# Nanobody variants against a YcfA family protein

Target, a YcfA family protein: MSEKMPVVSGKTLIRFLESIGYEVARQRGSHVRLVKSTMAGNHKITIPNHNPVAKGTLSDILSKVSLWCQIDKQHLAARLKEF

Starting nanobody (VHH): QVQLQESGGGLVQPGGSLRLSCAASGFTFSVFAMYWVRQAPEKGLEWVSTISARQGRTYYKDSVKGRFTVSRDNAKNTLYLQMNSLKPEDAAQYYCATDGDGGGRFMAYRGQGTQVTVSS

In silico complex, binder last:
């Protein structure tokens, strides 16, 4: 149960989010701002480009993506693990 | 209202090529990400490719990378998927998709699909 979050780099997480419609808008140091534009509006999220991304931070990011994109969080984590 | 219509499927031999098209209307095509997904019998939907809206960047599932190319023509509101070196495991119903209006729901809109069959 508690080990649903994969261990991934920020680079892998960014590429994964790009595959579901996010785009890099800017980068400031180790933090990368992504924007997903949809008919419902824009969703902005900031990814710490660390290796690896801390599991708490990853969980928070996937929760926000899950809510916005209406994708089950466990499904997102599973797809990310296989990315 | 959002409308997506796929075409270009057919029967090809292994190693063959097909070019799929997706005609889009009812939204500002050029400003939204577009996806190709596929579904084989008794399998769920499988993501194949994404082309981003703002920068036109392309992303592919590993198993199709180097063989498939996604592109878009914003003047014609058309999305394309060039499929080369086709394998039996690529046989599926192929759909183009875009995100919805309820919180940005991922792949909320899909067309009816076009069938790709790969057999010797």
């Amino acid at each position: 149960m508690s080990e649903k979050m994969p261990v991934v780099s920020g680079k892998t997480l960014i590429r994964f989010l790009e595959s579901i419609g996010y785009e890099v808008a800017r980068q400031r140091g180790s933090h990368v701002r992504l924007v997903k534009s949809t008919m419902a509006g824009n969703h902005k999220i900031t990814i710490p480009n660390h290796n690896p991304v801390a599991k708490g931070t990853l969980s928070d990011i996937l929760s926000k993506v899950s809510l916005w994109c209406q994708i089950d969080k466990q499904h997102l984590a599973a797809r990310l693990k296989e990315f | 209202q959002v409308q997506l219509q796929e075409s270009g499927g057919g029967l090809v031999q292994p190693g063959g090529s097909l070019r799929l098209s997706c005609a889009a209307s009812g939204f500002t095509f050029s400003v939204f990400a577009m996806y190709w997904v596929r579904q084989a019998p008794e399998k769920g939907l499988e993501w194949v490719s994404t082309i981003s809206a703002r920068q036109g960047r392309t992303y592919y599932k590993d198993s199709v990378k180097g063989r498939f190319t996604v592109s878009r023509d914003n003047a014609k509101n058309t999305l394309y998927l060039q499929m080369n070196s086709l394998k039996p495991e690529d046989a599926a119903q192929y759909y183009c998709a875009t995100d919805g209006d309820g919180g940005g729901r991922f792949m909320a809109y899909r067309g009816q699909g076009t069938q790709v069959t790969v057999s010797s």

The target site spanned helical residues (Glu18 to Ile20, Cys69), strands (Glu23, Lys36, Ser37) and loops (Thr38 to Ala40, Gln70, Ile71). Numbering is sequential along each chain, and all substitutions were in the binder. Structures and outcomes alike came from computational prediction, not measurement, and real binding may differ. Each trial was compared with the parent, the best design up to that point.

## 1. Asp99Gln and Asp101Met

Together, Asp99Gln and Asp101Met in CDR3 were predicted to diminish binding. Asp99 had formed a salt bridge with target Lys36 and rested against Thr38, while Asp101 only grazed target Met39 and Ala40. The variant could not be placed reliably. Losing the charge pair is a plausible cause, but neither substitution was tried alone.

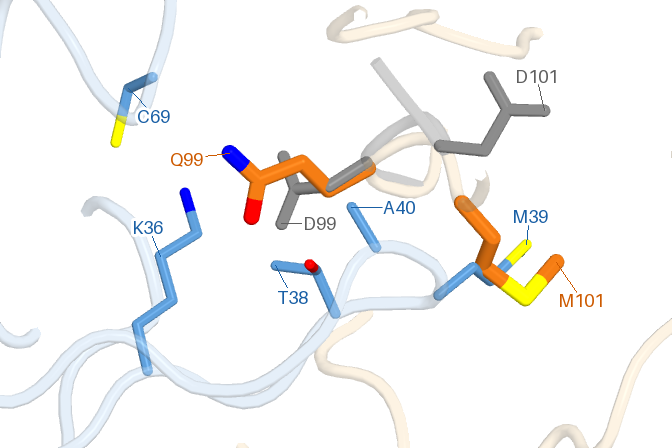
Asp99Gln and Asp101Met overlaid on the parent's pose near target Lys36, Thr38 and Met39, with old side chains gray, new ones orange and target residues blue. These views use one predicted model apiece and draw its polar contacts as dashes; only those that persist from model to model count as bonds in the text.

## 2. Phe106Ser

Phe106Ser in CDR3 was predicted to be damaging. Phe106 had lain against target Ile20 and Ile71 and shared a backbone hydrogen bond with Cys69. No dependable binding mode emerged with serine, suggesting that this parent relied on the ring's hydrophobic contacts.

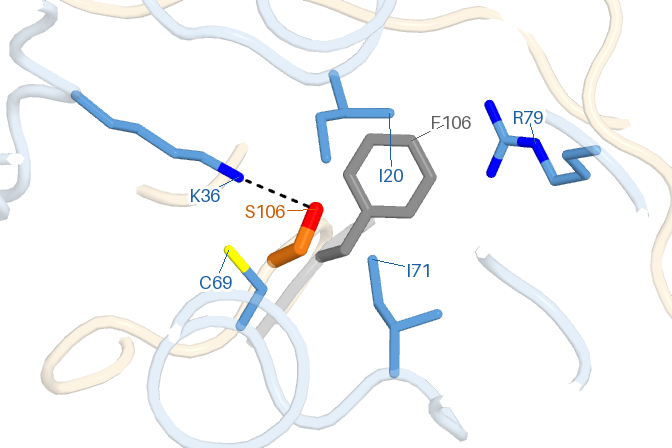
Phe106Ser beside target Ile20, Cys69 and Ile71.

## 3. Gly100Asn

Gly100Asn was expected to reduce affinity. This CDR3 glycine had only brushed target Thr38 to Ala40, and the variant's placement was uncertain. The contacts offered no explanation, though asparagine may have crowded the loop.

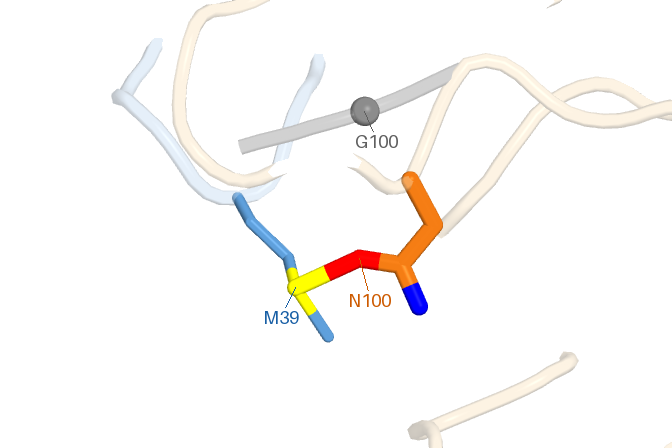
Gly100Asn near target Met39.

## 4. Arg54His

In CDR2, Arg54His was predicted to diminish binding. Arg54 had engaged target Glu23 through packing, a backbone hydrogen bond and a salt bridge. The variant's contacts could not be assigned, but a shorter, mostly neutral histidine would probably pair less well with that carboxylate.

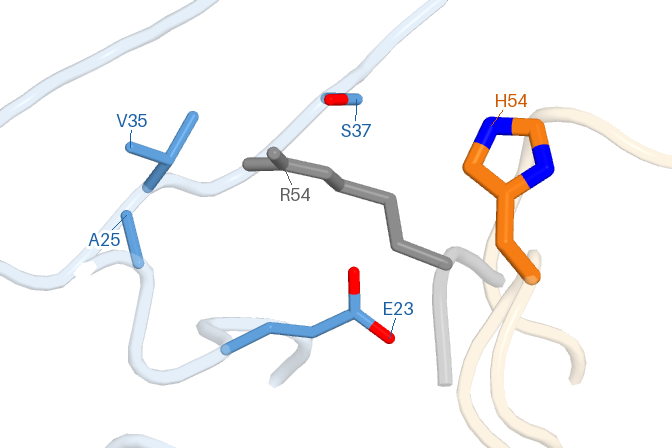
Arg54His overlaid on the parent's pose near target Glu23, Ala25 and Val35.

## 5. Phe32Ile and Ser52Arg

Combining Phe32Ile with Ser52Arg was predicted to be damaging. Phe32 in CDR1 had covered target Ser37 to Met39, and Ser52 in CDR2 had hydrogen-bonded to target Glu23. No trustworthy complex resulted. Either the lost ring or arginine's bulk could have been responsible.

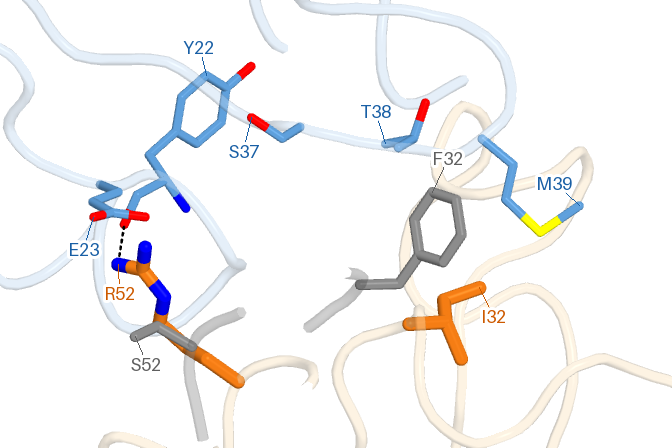
Phe32Ile and Ser52Arg with target Glu23 and Ser37 to Met39.

## 6. Ala53Asn

Lower affinity was expected for Ala53Asn. Ala53 in CDR2 had bonded to target Glu23 through its backbone, which asparagine could also do in principle. With the variant's position unresolved, the cause remained unclear.

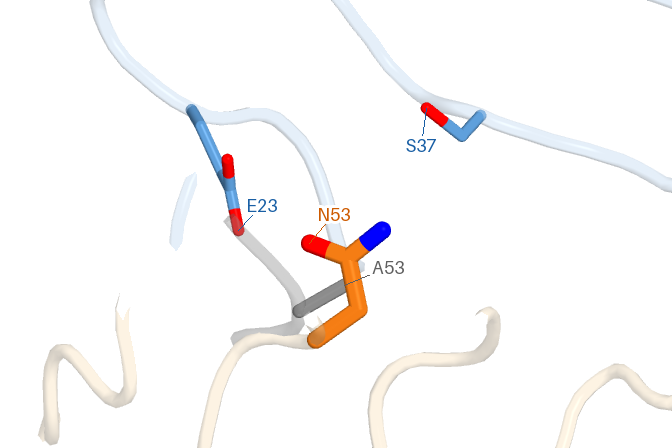
Ala53Asn near target Glu23 and Ser37.

## 7. Gly102Glu

Gly102Glu in CDR3 was predicted to boost binding greatly, and the variant became the parent. Both residues made a backbone hydrogen bond to target Gln70, while binder Ala53 lost its bond to target Glu23. These contacts did not explain the gain. Replacing a flexible glycine may have steadied the loop.

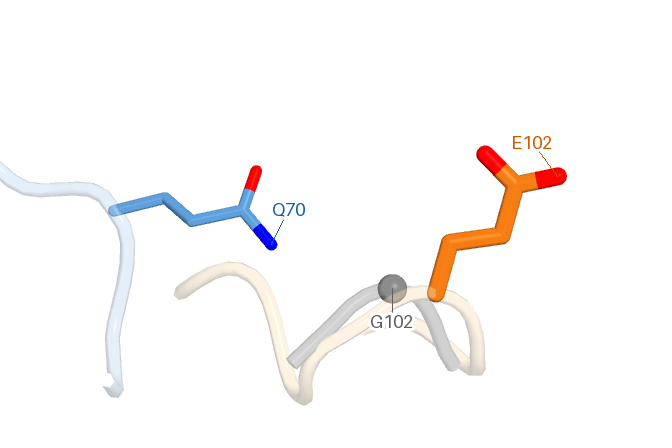
Gly102Glu beside target Gln70.

## 8. Gln55Arg

Gln55Arg in CDR2 was predicted to be tolerated but brought no gain, so the parent stood. Glutamine's backbone hydrogen bond to target Glu23 gave way to a glancing contact. The added positive charge formed no salt bridge, despite the nearby acid.

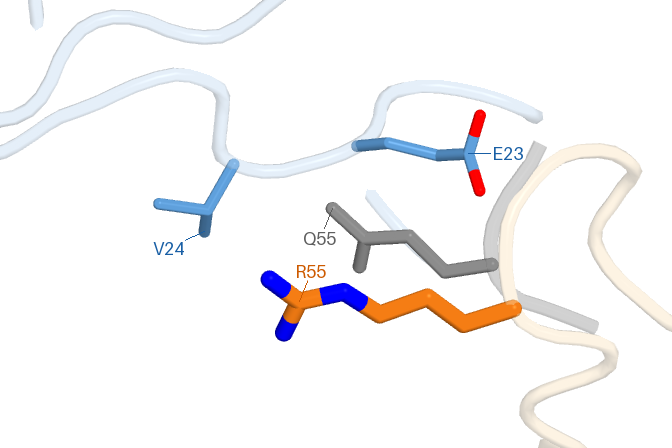
Gln55Arg near target Glu23 and Val24.

## 9. Phe106Gly

Phe106Gly was predicted to be severely damaging. Phenylalanine's packing against target Ile20, Cys69 and Ile71 and its backbone bond to Cys69 disappeared, leaving faint contact with Gln70 and Ile71. Binder Val2, Asp101 and Tyr109 also came away from target Met39, suggesting that glycine's flexibility unsettled more than one position.

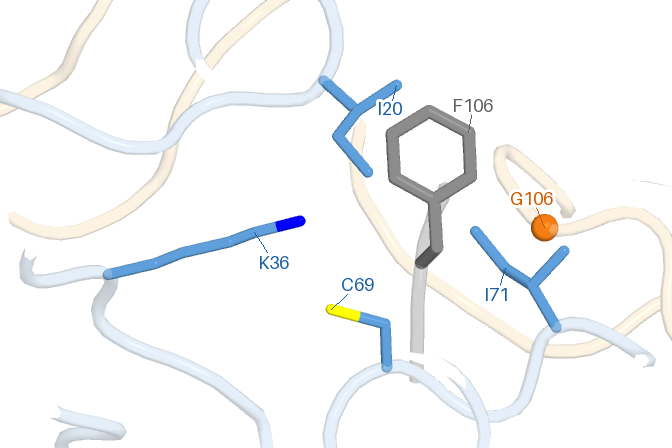
Phe106Gly with target Ile20, Cys69 and Ile71.

## 10. Phe106Pro

Phe106Pro was expected to reduce affinity sharply. Proline still met target Cys69 and Ile71, but lost Ile20 and the backbone bond to Cys69, plausibly because it has no amide hydrogen and restricts the chain. Binder Asp101 and Arg105 also lost their packing against target Met39 and Gln70, respectively.

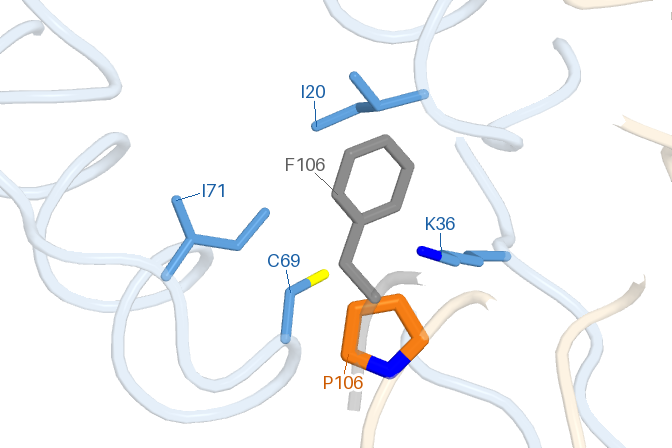
Phe106Pro with target Ile20, Cys69 and Ile71.

## 11. Tyr59His and Gly100Ala

The pair Tyr59His and Gly100Ala was predicted to be advantageous and was carried forward. His59 in CDR2 kept tyrosine's hydrogen bond to target Glu18 and its packing against Glu18 and Ser19, and added Arg15. Ala100, like glycine, made only marginal contact.

Binder Val31, Tyr35 and Gln55 gained contacts with target Ser37, Gly21 and Glu23, respectively, while binder Val2, Phe27 and Asp101 stopped packing against target Met39. The interface may have resettled, but neither substitution could be credited alone.

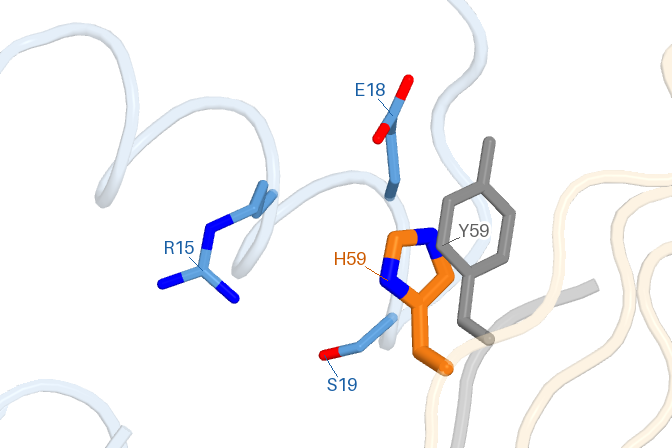
Tyr59His beside target Arg15, Glu18 and Ser19.

## 12. Arg57Tyr and Phe106Leu

Arg57Tyr with Phe106Leu was predicted to diminish binding. In CDR2, Arg57's salt bridge to target Glu18 vanished, and tyrosine merely skimmed target Glu23. Leu106 retained target Ile20 and the Cys69 backbone bond but lost Ile71. Either loss could have contributed, and gains elsewhere, including a salt bridge from binder Asp62 to target Arg15, apparently did not compensate.

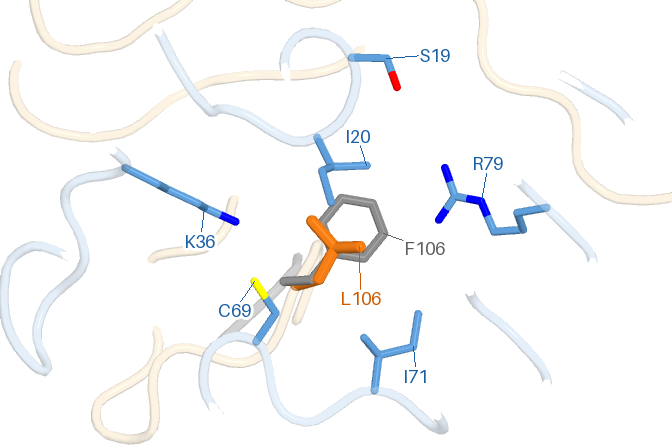
Phe106Leu with target Ile20, Cys69 and Ile71.

## 13. Ser52Thr

Ser52Thr was expected to enhance affinity and joined the parent. Threonine preserved serine's hydrogen bond and packing with target Glu23 and also reached Glu18, while binder Ala33 settled against target Gly21. The extra methyl group probably filled space without sacrificing the hydroxyl.

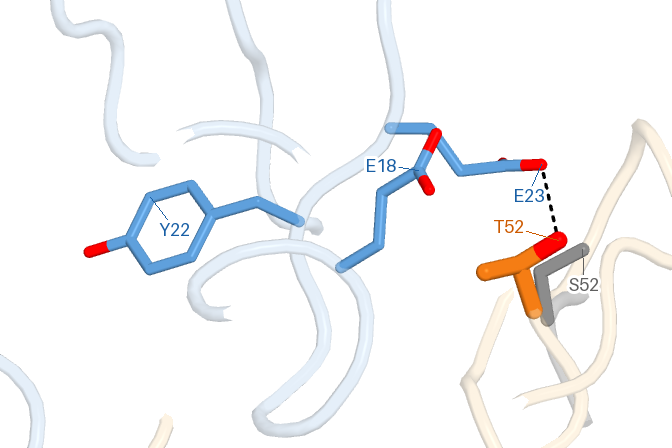
Ser52Thr near target Glu18, Tyr22 and Glu23.

## 14. Tyr35Gly

A large drop in affinity was expected for Tyr35Gly. This CDR1 tyrosine had leaned on target Ile20 and hydrogen-bonded to the backbones of Ile20 and Gly21. Glycine held no stable contact and probably left a gap. Binder Gln55 also lost its packing against target Glu23, and binder Glu102 its backbone bond with target Ala40.

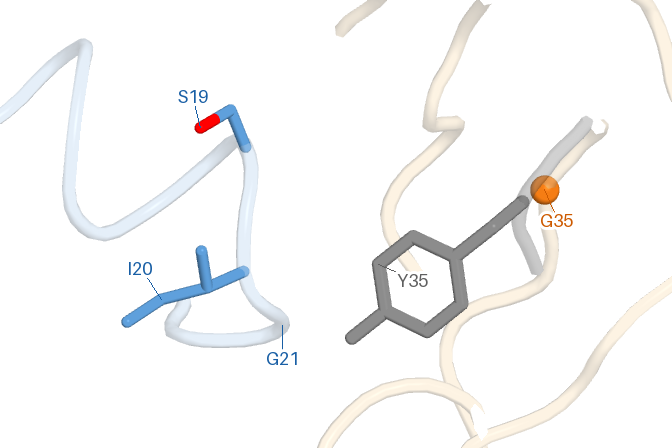
Tyr35Gly beside target Ser19, Ile20 and Gly21.

## 15. Thr50His

Thr50His in CDR2 was predicted to be highly damaging. Histidine lay against target Glu18 and Ser19 but lacked threonine's hydrogen bond to the Ser19 backbone. Binder Tyr35 lost its bond to target Ile20, and binder Trp47 parted from target Ser19 and Phe83. The bulkier side chain may have wedged the surfaces apart.

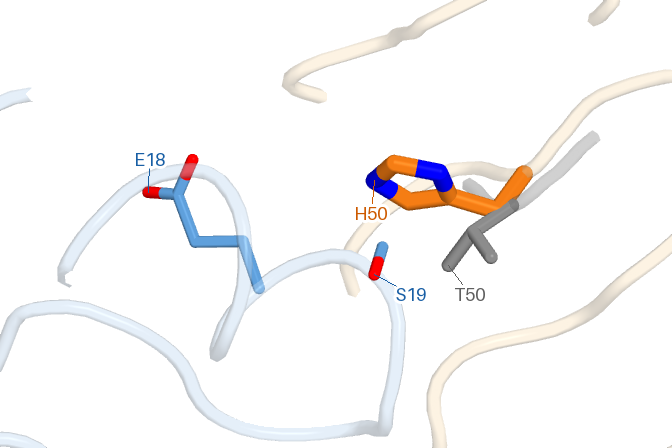
Thr50His near target Glu18 and Ser19.

## 16. Phe27Tyr and Phe106Ser

Phe27Tyr and Phe106Ser together were predicted to be tolerated, and the parent was retained. Position 27 in CDR1 went from grazing target Met39 to no lasting contact. Ser106 gave up target Ile20 and Ile71 but kept the Cys69 backbone bond and hydrogen-bonded to Lys36, while binder Met107 took up contact with target Ile20.

Such compensation may explain the contrast with trial 2, although both the parent and the accompanying substitution differed.

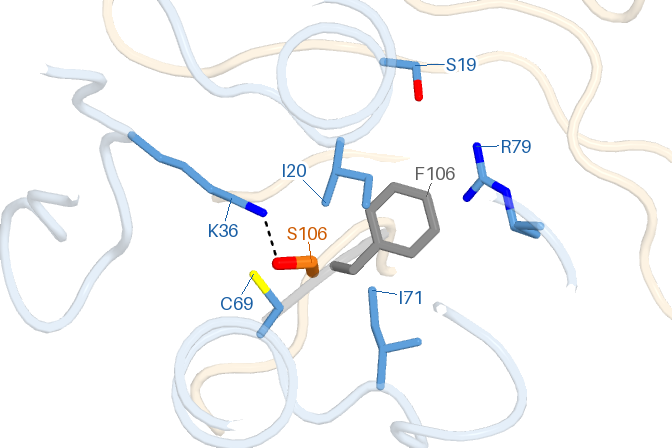
Phe106Ser with target Ile20, Lys36 and Cys69.

## 17. Phe106Tyr

Predicted binding was essentially unchanged by Phe106Tyr, which was not adopted. Tyrosine preserved the packing against target Ile20 and Ile71 and the Cys69 backbone bond. It added a hydrogen bond to target Arg79, perhaps offset by the cost of taking polar groups out of water.

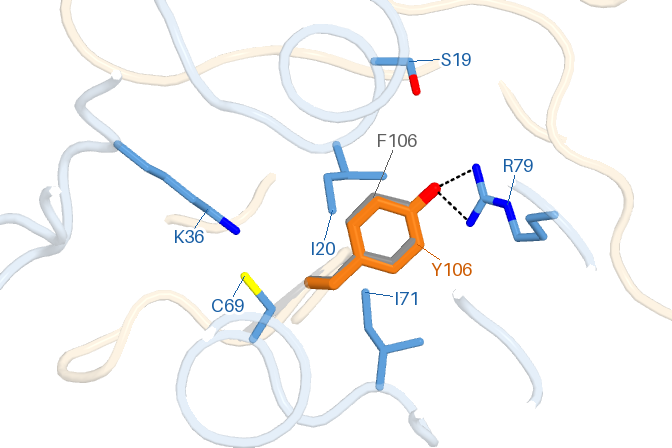
Phe106Tyr with target Ile20, Cys69, Ile71 and Arg79.

## 18. Tyr35His

Tyr35His was predicted to be tolerated and did not displace the parent. Histidine stayed against target Ile20 without tyrosine's two hydrogen bonds, and binder Phe106 gained contact with target Arg79. Set beside Tyr35Gly, this suggested that a space-filling ring mattered more than those bonds.

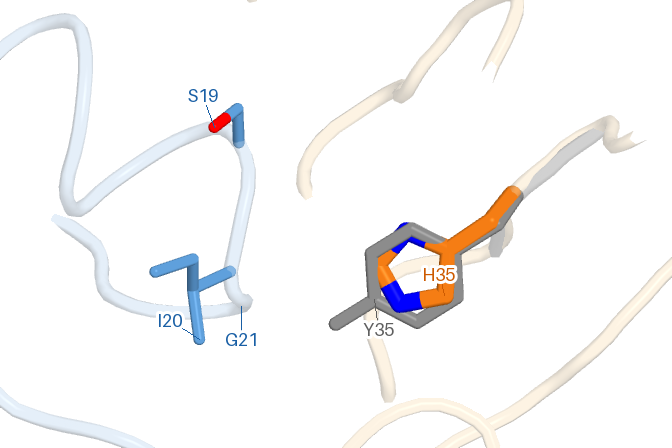
Tyr35His beside target Ser19, Ile20 and Gly21.

## Final design and target preferences

The best design carried Ser52Thr, Tyr59His, Gly100Ala and Gly102Glu. It was predicted to bind far better than the start, with a confidently modelled interface.

Final sequence: QVQLQESGGGLVQPGGSLRLSCAASGFTFSVFAMYWVRQAPEKGLEWVSTITARQGRTHYKDSVKGRFTVSRDNAKNTLYLQMNSLKPEDAAQYYCATDADEGGRFMAYRGQGTQVTVSS

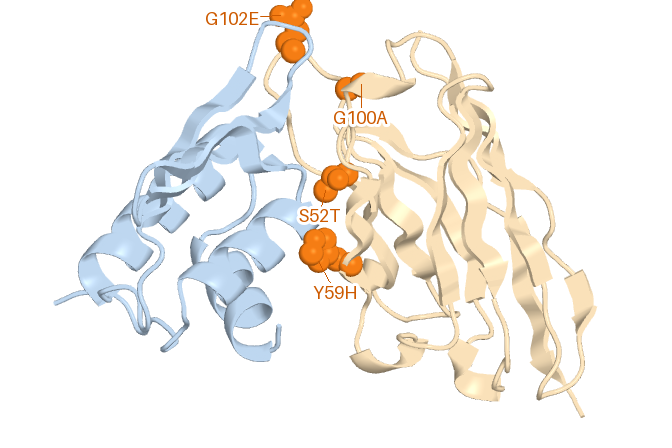
The final complex, with the target pale blue, the binder pale orange and side chains that differ from the start as orange spheres.

Along target Glu18 to Glu23, the predictions favored small hydroxyl-bearing residues, with threonine at binder positions 50 and 52, and a ring at 35 against target Ile20. They also favored arginine at binder 54 and, on the evidence of paired substitutions, arginine at 57 and histidine at 59 facing target Glu18.

In CDR3, they favored glutamate over glycine at 102, whose backbone bonded to target Thr38 and Ala40 in the final complex. Binder 106 appeared to need its backbone bond to target Cys69, with phenylalanine or tyrosine covering the nearby isoleucines; serine sufficed in only one setting. Binder Asp99 opposite target Lys36, and binder Phe32 over target Ser37 to Met39, seemed worth keeping, though neither was tested alone.

The predictions disfavored glycine at binder 35, glycine or proline at 106, histidine at 50 or 54, and asparagine at 53 or 100.